The target was a bacterial DUF5615 domain-containing protein.

Target sequence: MRILTNENIPTAAVEALRSAGHDVVAVGAVARGSSDKMVLQLAVQENRLLLTFDKDFGELAFGDLHATAGVILLRISARSPSAVADMVVRAIARRDDWGGHFSVIDDTQTRMTALPKRG

Starting nanobody, numbered sequentially along the chain: QVQLVESGGGLVQAGGSLRLSCAASRSGPTFLIMGWYRQAPGKQRELVADILNTGNPAYADSVKGRFTIARDNAKNTAYLQMNSLKPEDTAVYYCNAQYKLRPGLDLWGQGTQVTVSS

A model of the two together, with the target as the first chain:
Amino acid sequence: MRILTNENIPTAAVEALRSAGHDVVAVGAVARGSSDKMVLQLAVQENRLLLTFDKDFGELAFGDLHATAGVILLRISARSPSAVADMVVRAIARRDDWGGHFSVIDDTQTRMTALPKRG
Amino acid sequence: QVQLVESGGGLVQAGGSLRLSCAASRSGPTFLIMGWYRQAPGKQRELVADILNTGNPAYADSVKGRFTIARDNAKNTAYLQMNSLKPEDTAVYYCNAQYKLRPGLDLWGQGTQVTVSS
Repeated sequence: MRILTNENIPTAAVEALRSAGHDVVAVGAVARGSSDKMVLQLAVQENRLLLTFDKDFGELAFGDLHATAGVILLRISARSPSAVADMVVRAIARRDDWGGHFSVIDDTQTRMTALPKRG
Repeated sequence: QVQLVESGGGLVQAGGSLRLSCAASRSGPTFLIMGWYRQAPGKQRELVADILNTGNPAYADSVKGRFTIARDNAKNTAYLQMNSLKPEDTAVYYCNAQYKLRPGLDLWGQGTQVTVSS
């Protein structure tokens, strides 16, 4: 899967996703300090699933930018790099319908909301 | 073409132990993730445990400390050691596996009955 990780995603999670076979670009490596809007624009332009801890992407994704590749918001309590890495690899492996959705992953469940399809 | 071949279920008294096994029916790429789900009558199928190809396990809260999952990557085989079994562990246990780059395309075993009598 093609993935863009936002700045606060641990390096261990980026590496674990790559080892699982995903094509991952990390904002911290290529566009450090970019605004949330610029990060979402990059994800849309590159057709990448955006992975983030930042809830503000919810308002952006449902607004003008129509993140058609999808957005995953992590709302998990465990924050160690290895715990995040393990959880993200498992969660992404369990589904293939991330595209076109704003998805929230917390400690107990995944909730998915369809995004507008206007592009 | 690849099937998951399960073994190790049965009837056991409460407090007892069982070990489940799950193996790929033929050689092939190492699975990214292997694990077990279980389903009791009238209930939804639930995750019991899984294990990444790196050896990192995860467990449902209801089985932590009692069950241990392990795998042998060379054989594409997983094992579930179930200790201190309780009647509420009674269910059909289904092995599950997924290759890299195949998200959502799971392989499932035929299911193995585990019955724990009080």

All structures and binding outcomes here were computed, and none was confirmed by experiment.

The first step made two replacements in the binder, L52I in CDR2 and L101R in CDR3, which together shifted predicted binding unfavorably. L52 had packed against target D86 and R90, and L101 against target G21. The variant could not be placed reliably on the target, and neither replacement could be blamed alone. The starting design remained the running best.

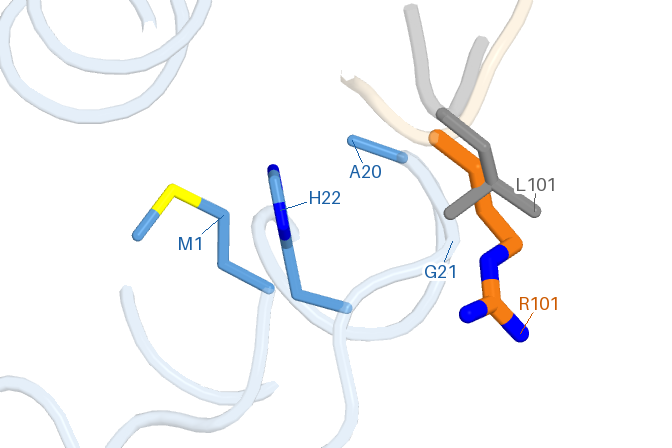
L101R near target M1, A20, G21 and H22, with the old side chain in gray, the new one in orange and target residues in blue. These views use one predicted model apiece and draw its polar contacts as dashes; some don't hold up in repeat predictions, and the text doesn't count them.

In silico, L52M with P57K, both in CDR2, lowered affinity for the target. Binder P57 had only grazed target R90, while L52 lay against it. No dependable pose emerged. A more flexible methionine, the loss of proline's rigidity or a new positive charge near the arginine could each have contributed.

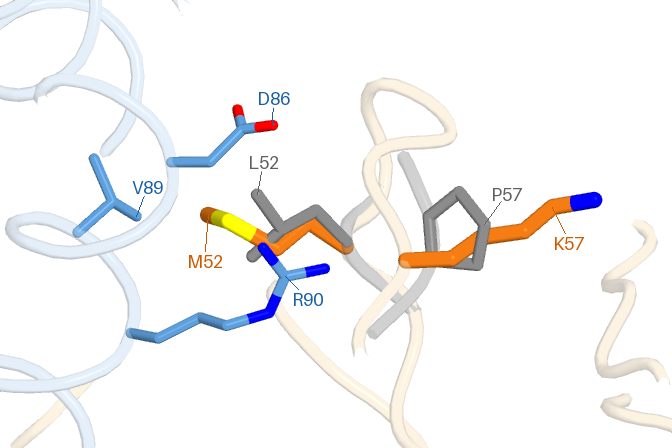
L52M and P57K laid onto the earlier pose, beside target D86, V89 and R90.

Predicted binding by the L101N variant far surpassed that of the running best. Leucine had simply rested on target G21. Asparagine kept that packing and hydrogen-bonded to the backbone of target M1 and G21, while its own backbone bonded to that of target A20. A small amide probably suited this spot because it could pair with exposed backbone groups, which leucine's side chain cannot do. L101N was carried forward.

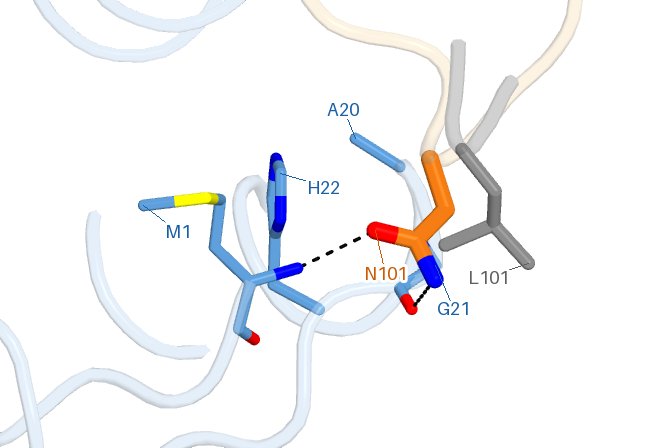
L101N beside target M1, A20, G21 and H22.

Modeling suggested that, upon L52W, the binder lost much of its affinity. Leucine's packing on target D86 and R90 gave way to a complex with no trustworthy pose. Alongside the isoleucine and methionine variants, this hinted that the site favored leucine's particular shape over hydrophobicity in general.

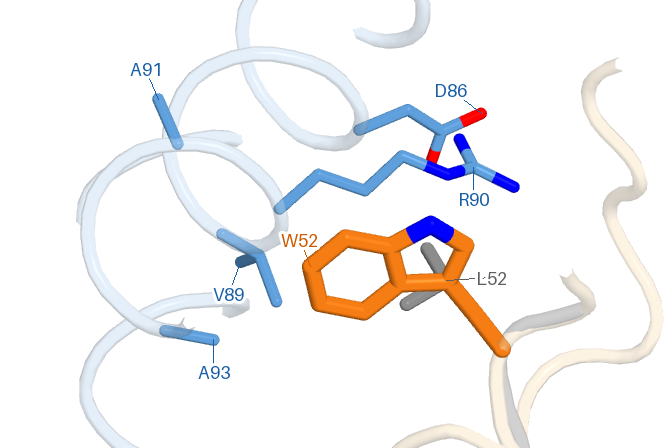
L52W laid onto the earlier pose, near target D86, V89, R90 and A93.

The computed outcome of I51M in CDR2 with P103R in CDR3 was strongly negative for binding. Position 51 made only marginal contact with target R90 either way. P103 had packed on target M1 and A93, whereas arginine lay against target D96. Hydrogen bonds from binder Y37 and N96 to target R94 disappeared, as did the backbone bond between binder G104 and target A93. Proline may have held CDR3 in shape, although its replacement was not tested alone.

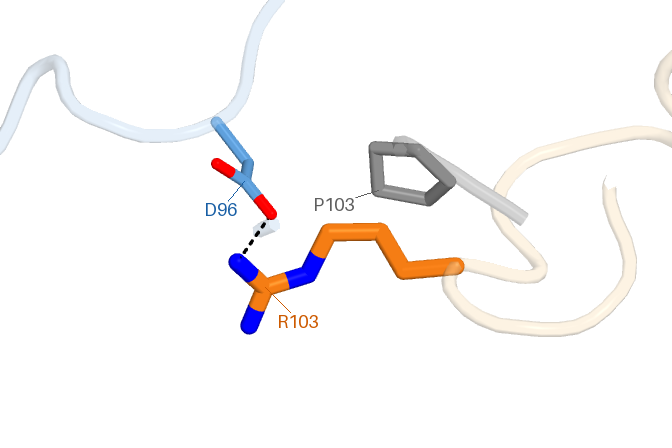
P103R near target D96, with the old binder laid onto the new pose.

D50G and I51V, when placed in CDR2 of the running best, shifted predicted binding sharply for the worse. D50 had formed salt bridges with target R90 and R94, while I51 scarcely reached R90. The variant had no reliable pose. Losing the carboxylate that paired with two arginines seemed the likelier cause, though the valine could have contributed.

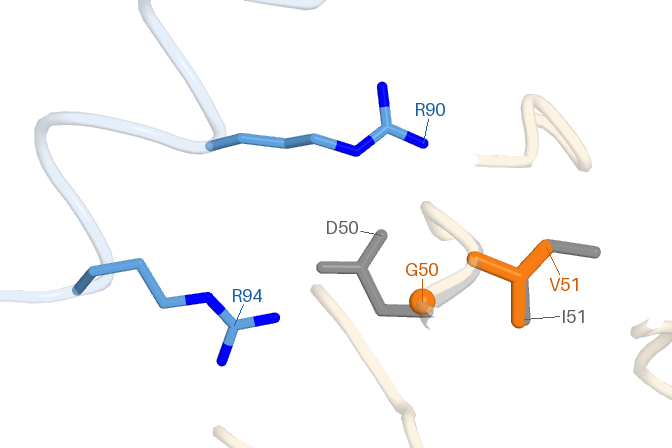
D50G and I51V laid onto the earlier pose, near target R90 and R94.

In silico, D106N in CDR3 weakened binding. Aspartate had made a salt bridge with target R94, which asparagine hardly touched, and binder P103 also lost its packing on target A93. Because the two side chains are nearly the same size, the comparison pointed to the negative charge as the useful feature.

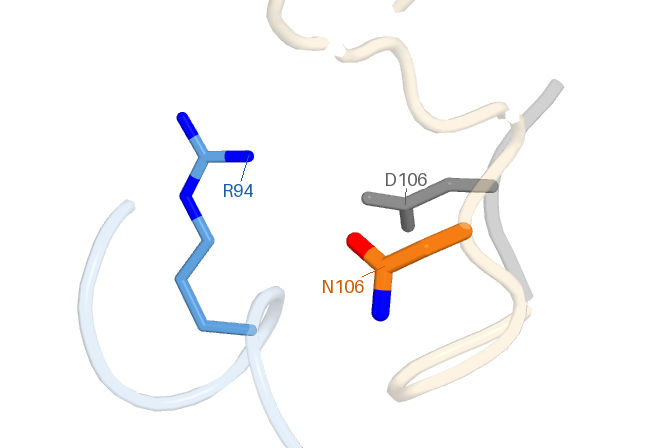
D106N beside target R94.

Modeled binding by the I33Y variant fell far behind that of the running best. In CDR1, I33 had packed against target R90 and R94, whose long side chains offer a hydrocarbon surface as well as a charged tip. With tyrosine, no convincing pose was found. A compact nonpolar residue may have fitted against these arginines better than a large ring.

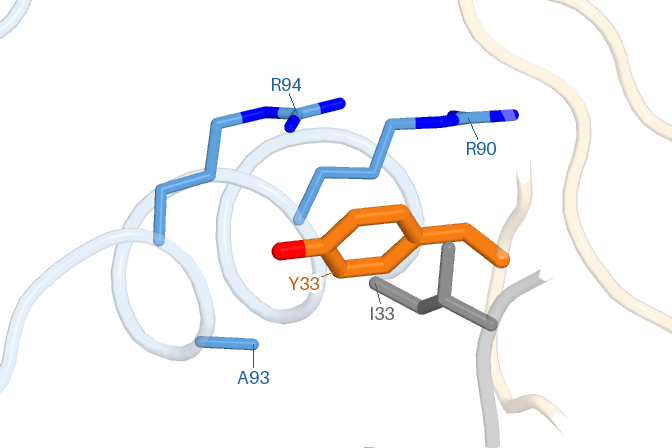
I33Y near target R90, A93 and R94.

Modeling suggested that K100W in CDR3 cost the binder a great deal of affinity. Lysine had packed on target A20 and hydrogen-bonded to the backbone of target S19. The variant's position on the target was uncertain, so contacts could not explain the result, but the rigid indole may have been too bulky here.

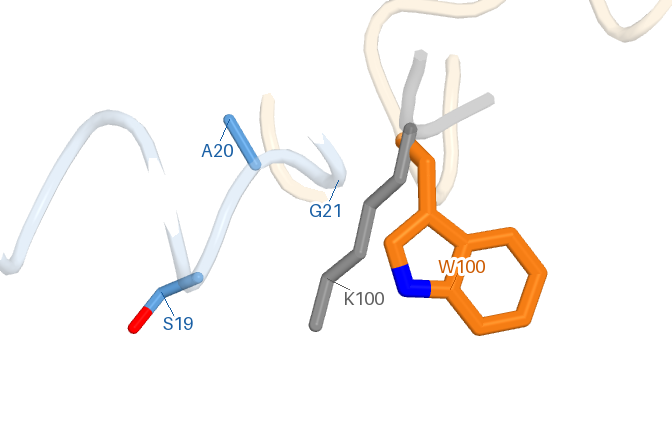
K100W near target S19, A20 and G21.

For L32Q in CDR1 with G104L in CDR3, the computed outcome was heavily negative for binding. L32 had packed on target A20 and V89, and G104 had shared a backbone hydrogen bond with target A93. No reliable pose remained. This step both made a nonpolar contact polar and added bulk where the backbones met, and it could not separate those effects.

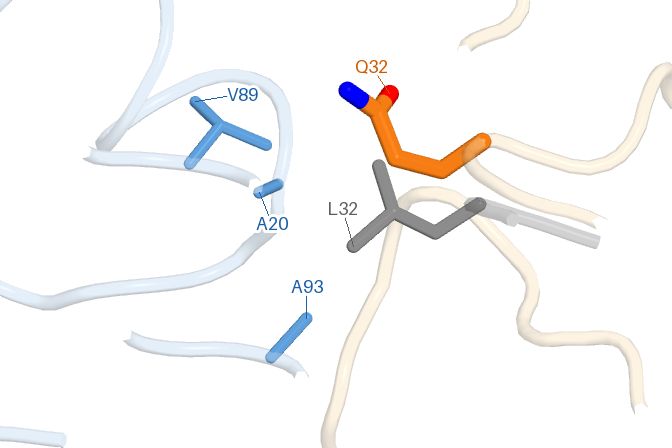
L32Q near target A20, V89 and A93.

I33D and G104D, when placed in the running best, shifted predicted binding very unfavorably. The variant had no dependable pose in which to retain I33's packing on target R90 and R94 or G104's bond to target A93. Aspartates might seem natural partners for an arginine-rich surface, but these positions apparently served for packing and close backbone approach, which extra charge did not replace.

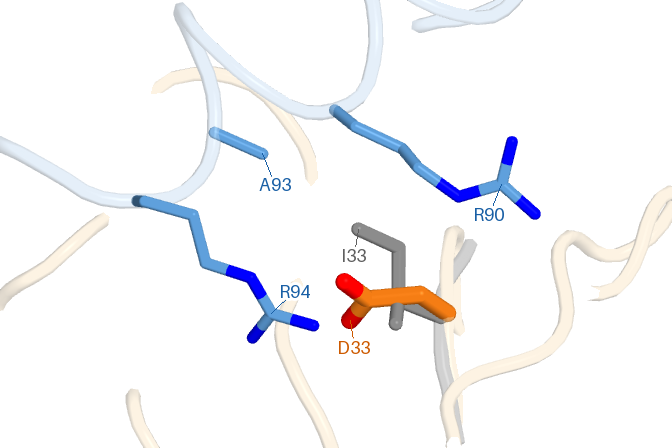
I33D and its surroundings, target R90, A93 and R94, with the variant laid onto the earlier pose.

In silico, L32Q alone lowered affinity greatly. Glutamine only brushed target A20 and V89, where leucine had packed, and new packing of framework residue Y37 on target R94 did not compensate. This step showed that L32Q was enough for a large predicted loss, probably because the two nonpolar target side chains offered an amide no bonding partner.

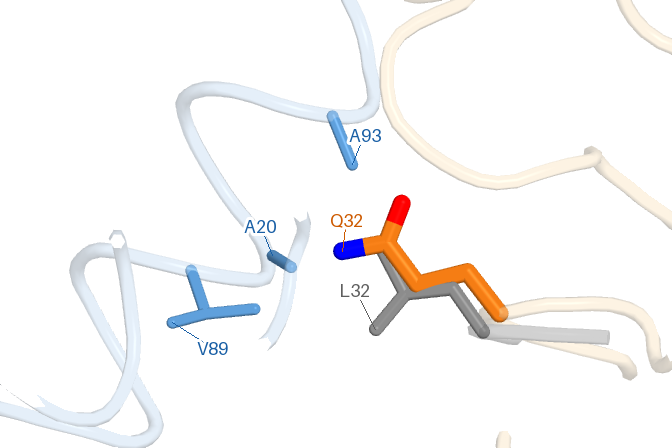
L32Q beside target A20, V89 and A93.

Predicted binding by the N56S variant surpassed that of the running best. This CDR2 asparagine had packed on and hydrogen-bonded to target D86, with its backbone bonding to target R90. Serine kept both bonds and gave up the packing. The contacts alone did not explain the gain, though a short hydroxyl side chain may have met the carboxylate with less strain. N56S joined L101N in the running best.

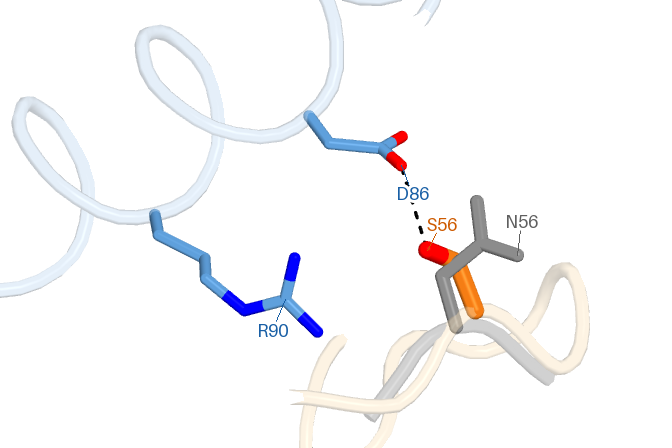
N56S beside target D86 and R90.

Modeling suggested that, upon I51D, the binder suffered a large loss of affinity. Isoleucine had been barely in touch with target R90, yet the variant yielded no credible pose. Target contacts therefore explained little. This residue usually points into a nanobody's core, where a charge could have disturbed the support for CDR2.

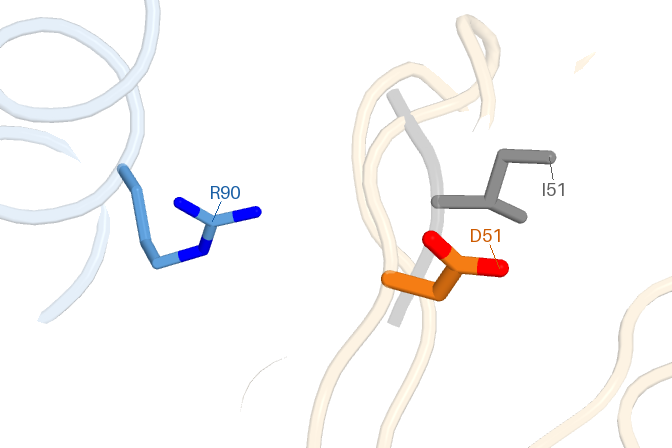
I51D near target R90.

The computed outcome of D50W with S56W was strongly negative for binding. D50 had formed salt bridges with target R90 and R94, and S56 had bonded to target D86 and R90. The variant adopted a different pose, with W50 hydrogen-bonding to target S34 and packing on target M38 and L42, and W56 resting on target Q45. These new contacts evidently did not make up for the original polar network.

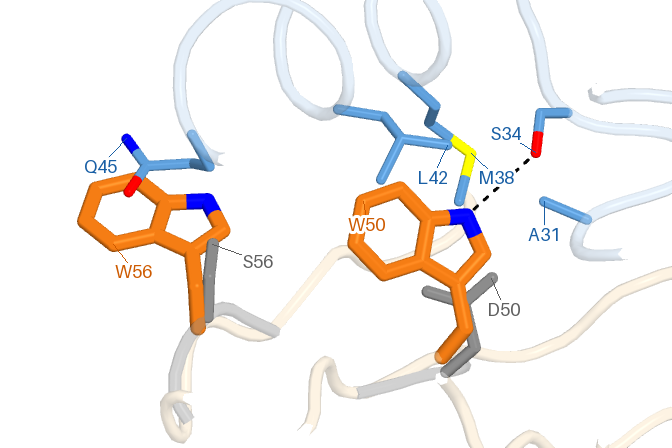
D50W and S56W near target S34, M38, L42 and Q45, with the old binder laid onto the new pose.

A58L in CDR2 and K100L in CDR3, when placed in the running best, shifted predicted binding favorably. L58 packed on target R90 as alanine had, perhaps covering more of it. L100 kept the packing on target A20 without lysine's bond to target S19. Binder Y37 also lost its hydrogen bond to target R94, and binder N101 its bonds to target M1 and A20. Better nonpolar packing may have outweighed these losses, with leucine fitting at position 100 where tryptophan had not. Neither replacement could take sole credit, and both were carried forward.

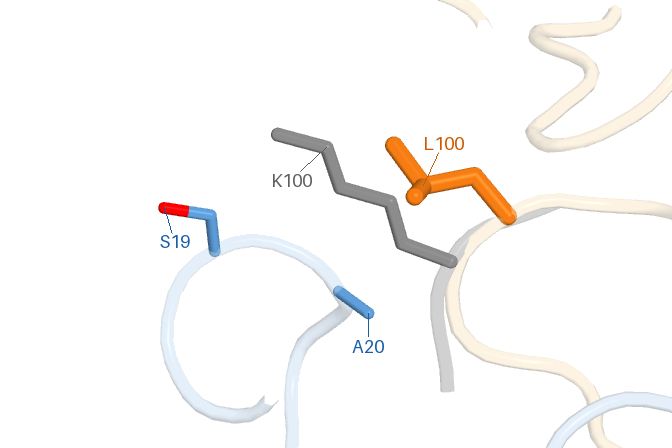
K100L beside target S19 and A20.

In silico, L32Q on this updated running best lowered affinity steeply. Leucine had again packed on target A20 and V89, whereas glutamine only skimmed A20. The preference for a nonpolar side chain thus appeared to persist after changes elsewhere in the interface.

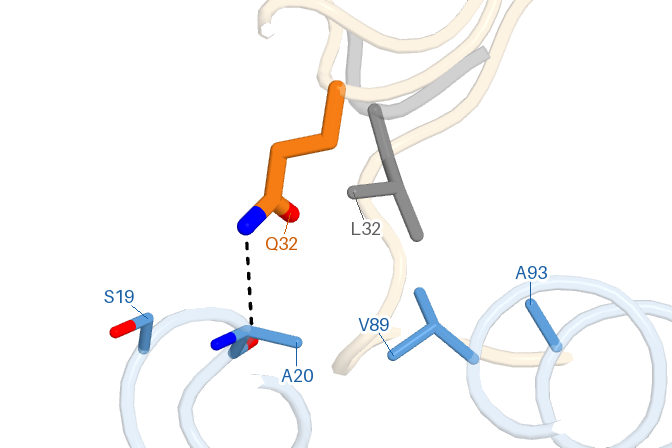
L32Q near target S19, A20, V89 and A93.

The best design overall carried N56S, A58L, K100L and L101N. It had a confidently modeled interface and was predicted to bind far better than the starting nanobody.

Final sequence: QVQLVESGGGLVQAGGSLRLSCAASRSGPTFLIMGWYRQAPGKQRELVADILNTGSPLYADSVKGRFTIARDNAKNTAYLQMNSLKPEDTAVYYCNAQYLNRPGLDLWGQGTQVTVSS

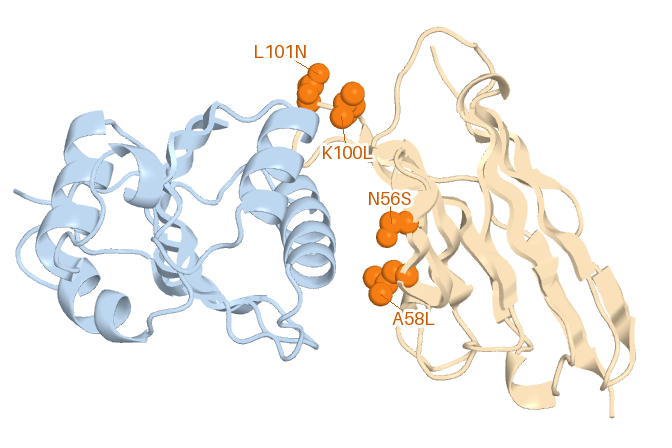
The final complex, with the target in pale blue, the binder in pale orange and side chains that differ from the start as orange spheres.

The predictions favored a binder that met target R90 and R94 with both charge and packing. In the final model, binder D50 paired with R90 and D106 with R94, while N96 added a hydrogen bond to R94. Binder I33, L52 and L58 supplied aliphatic packing around R90, and L32 and L100 covered target A20, with L32 also reaching V89. Small polar side chains were favored at binder position 56, facing target D86, and at 101, facing the backbone of target G21. Binder Q98, P103 and G104 held target A93 through packing and bonds to its backbone, which argued for keeping the proline and glycine.

The predictions disfavored large aromatics at binder positions 33, 52 and 100, glutamine at 32, aspartate at 51 and loss of the charge at 106. Variants lacking D50 also fared poorly, though always with a second replacement. Overall, the models favored modestly sized side chains matched to their immediate partners: acids at the arginine tips, aliphatic groups on nonpolar surfaces and small hydrogen-bonding groups at the polar edges.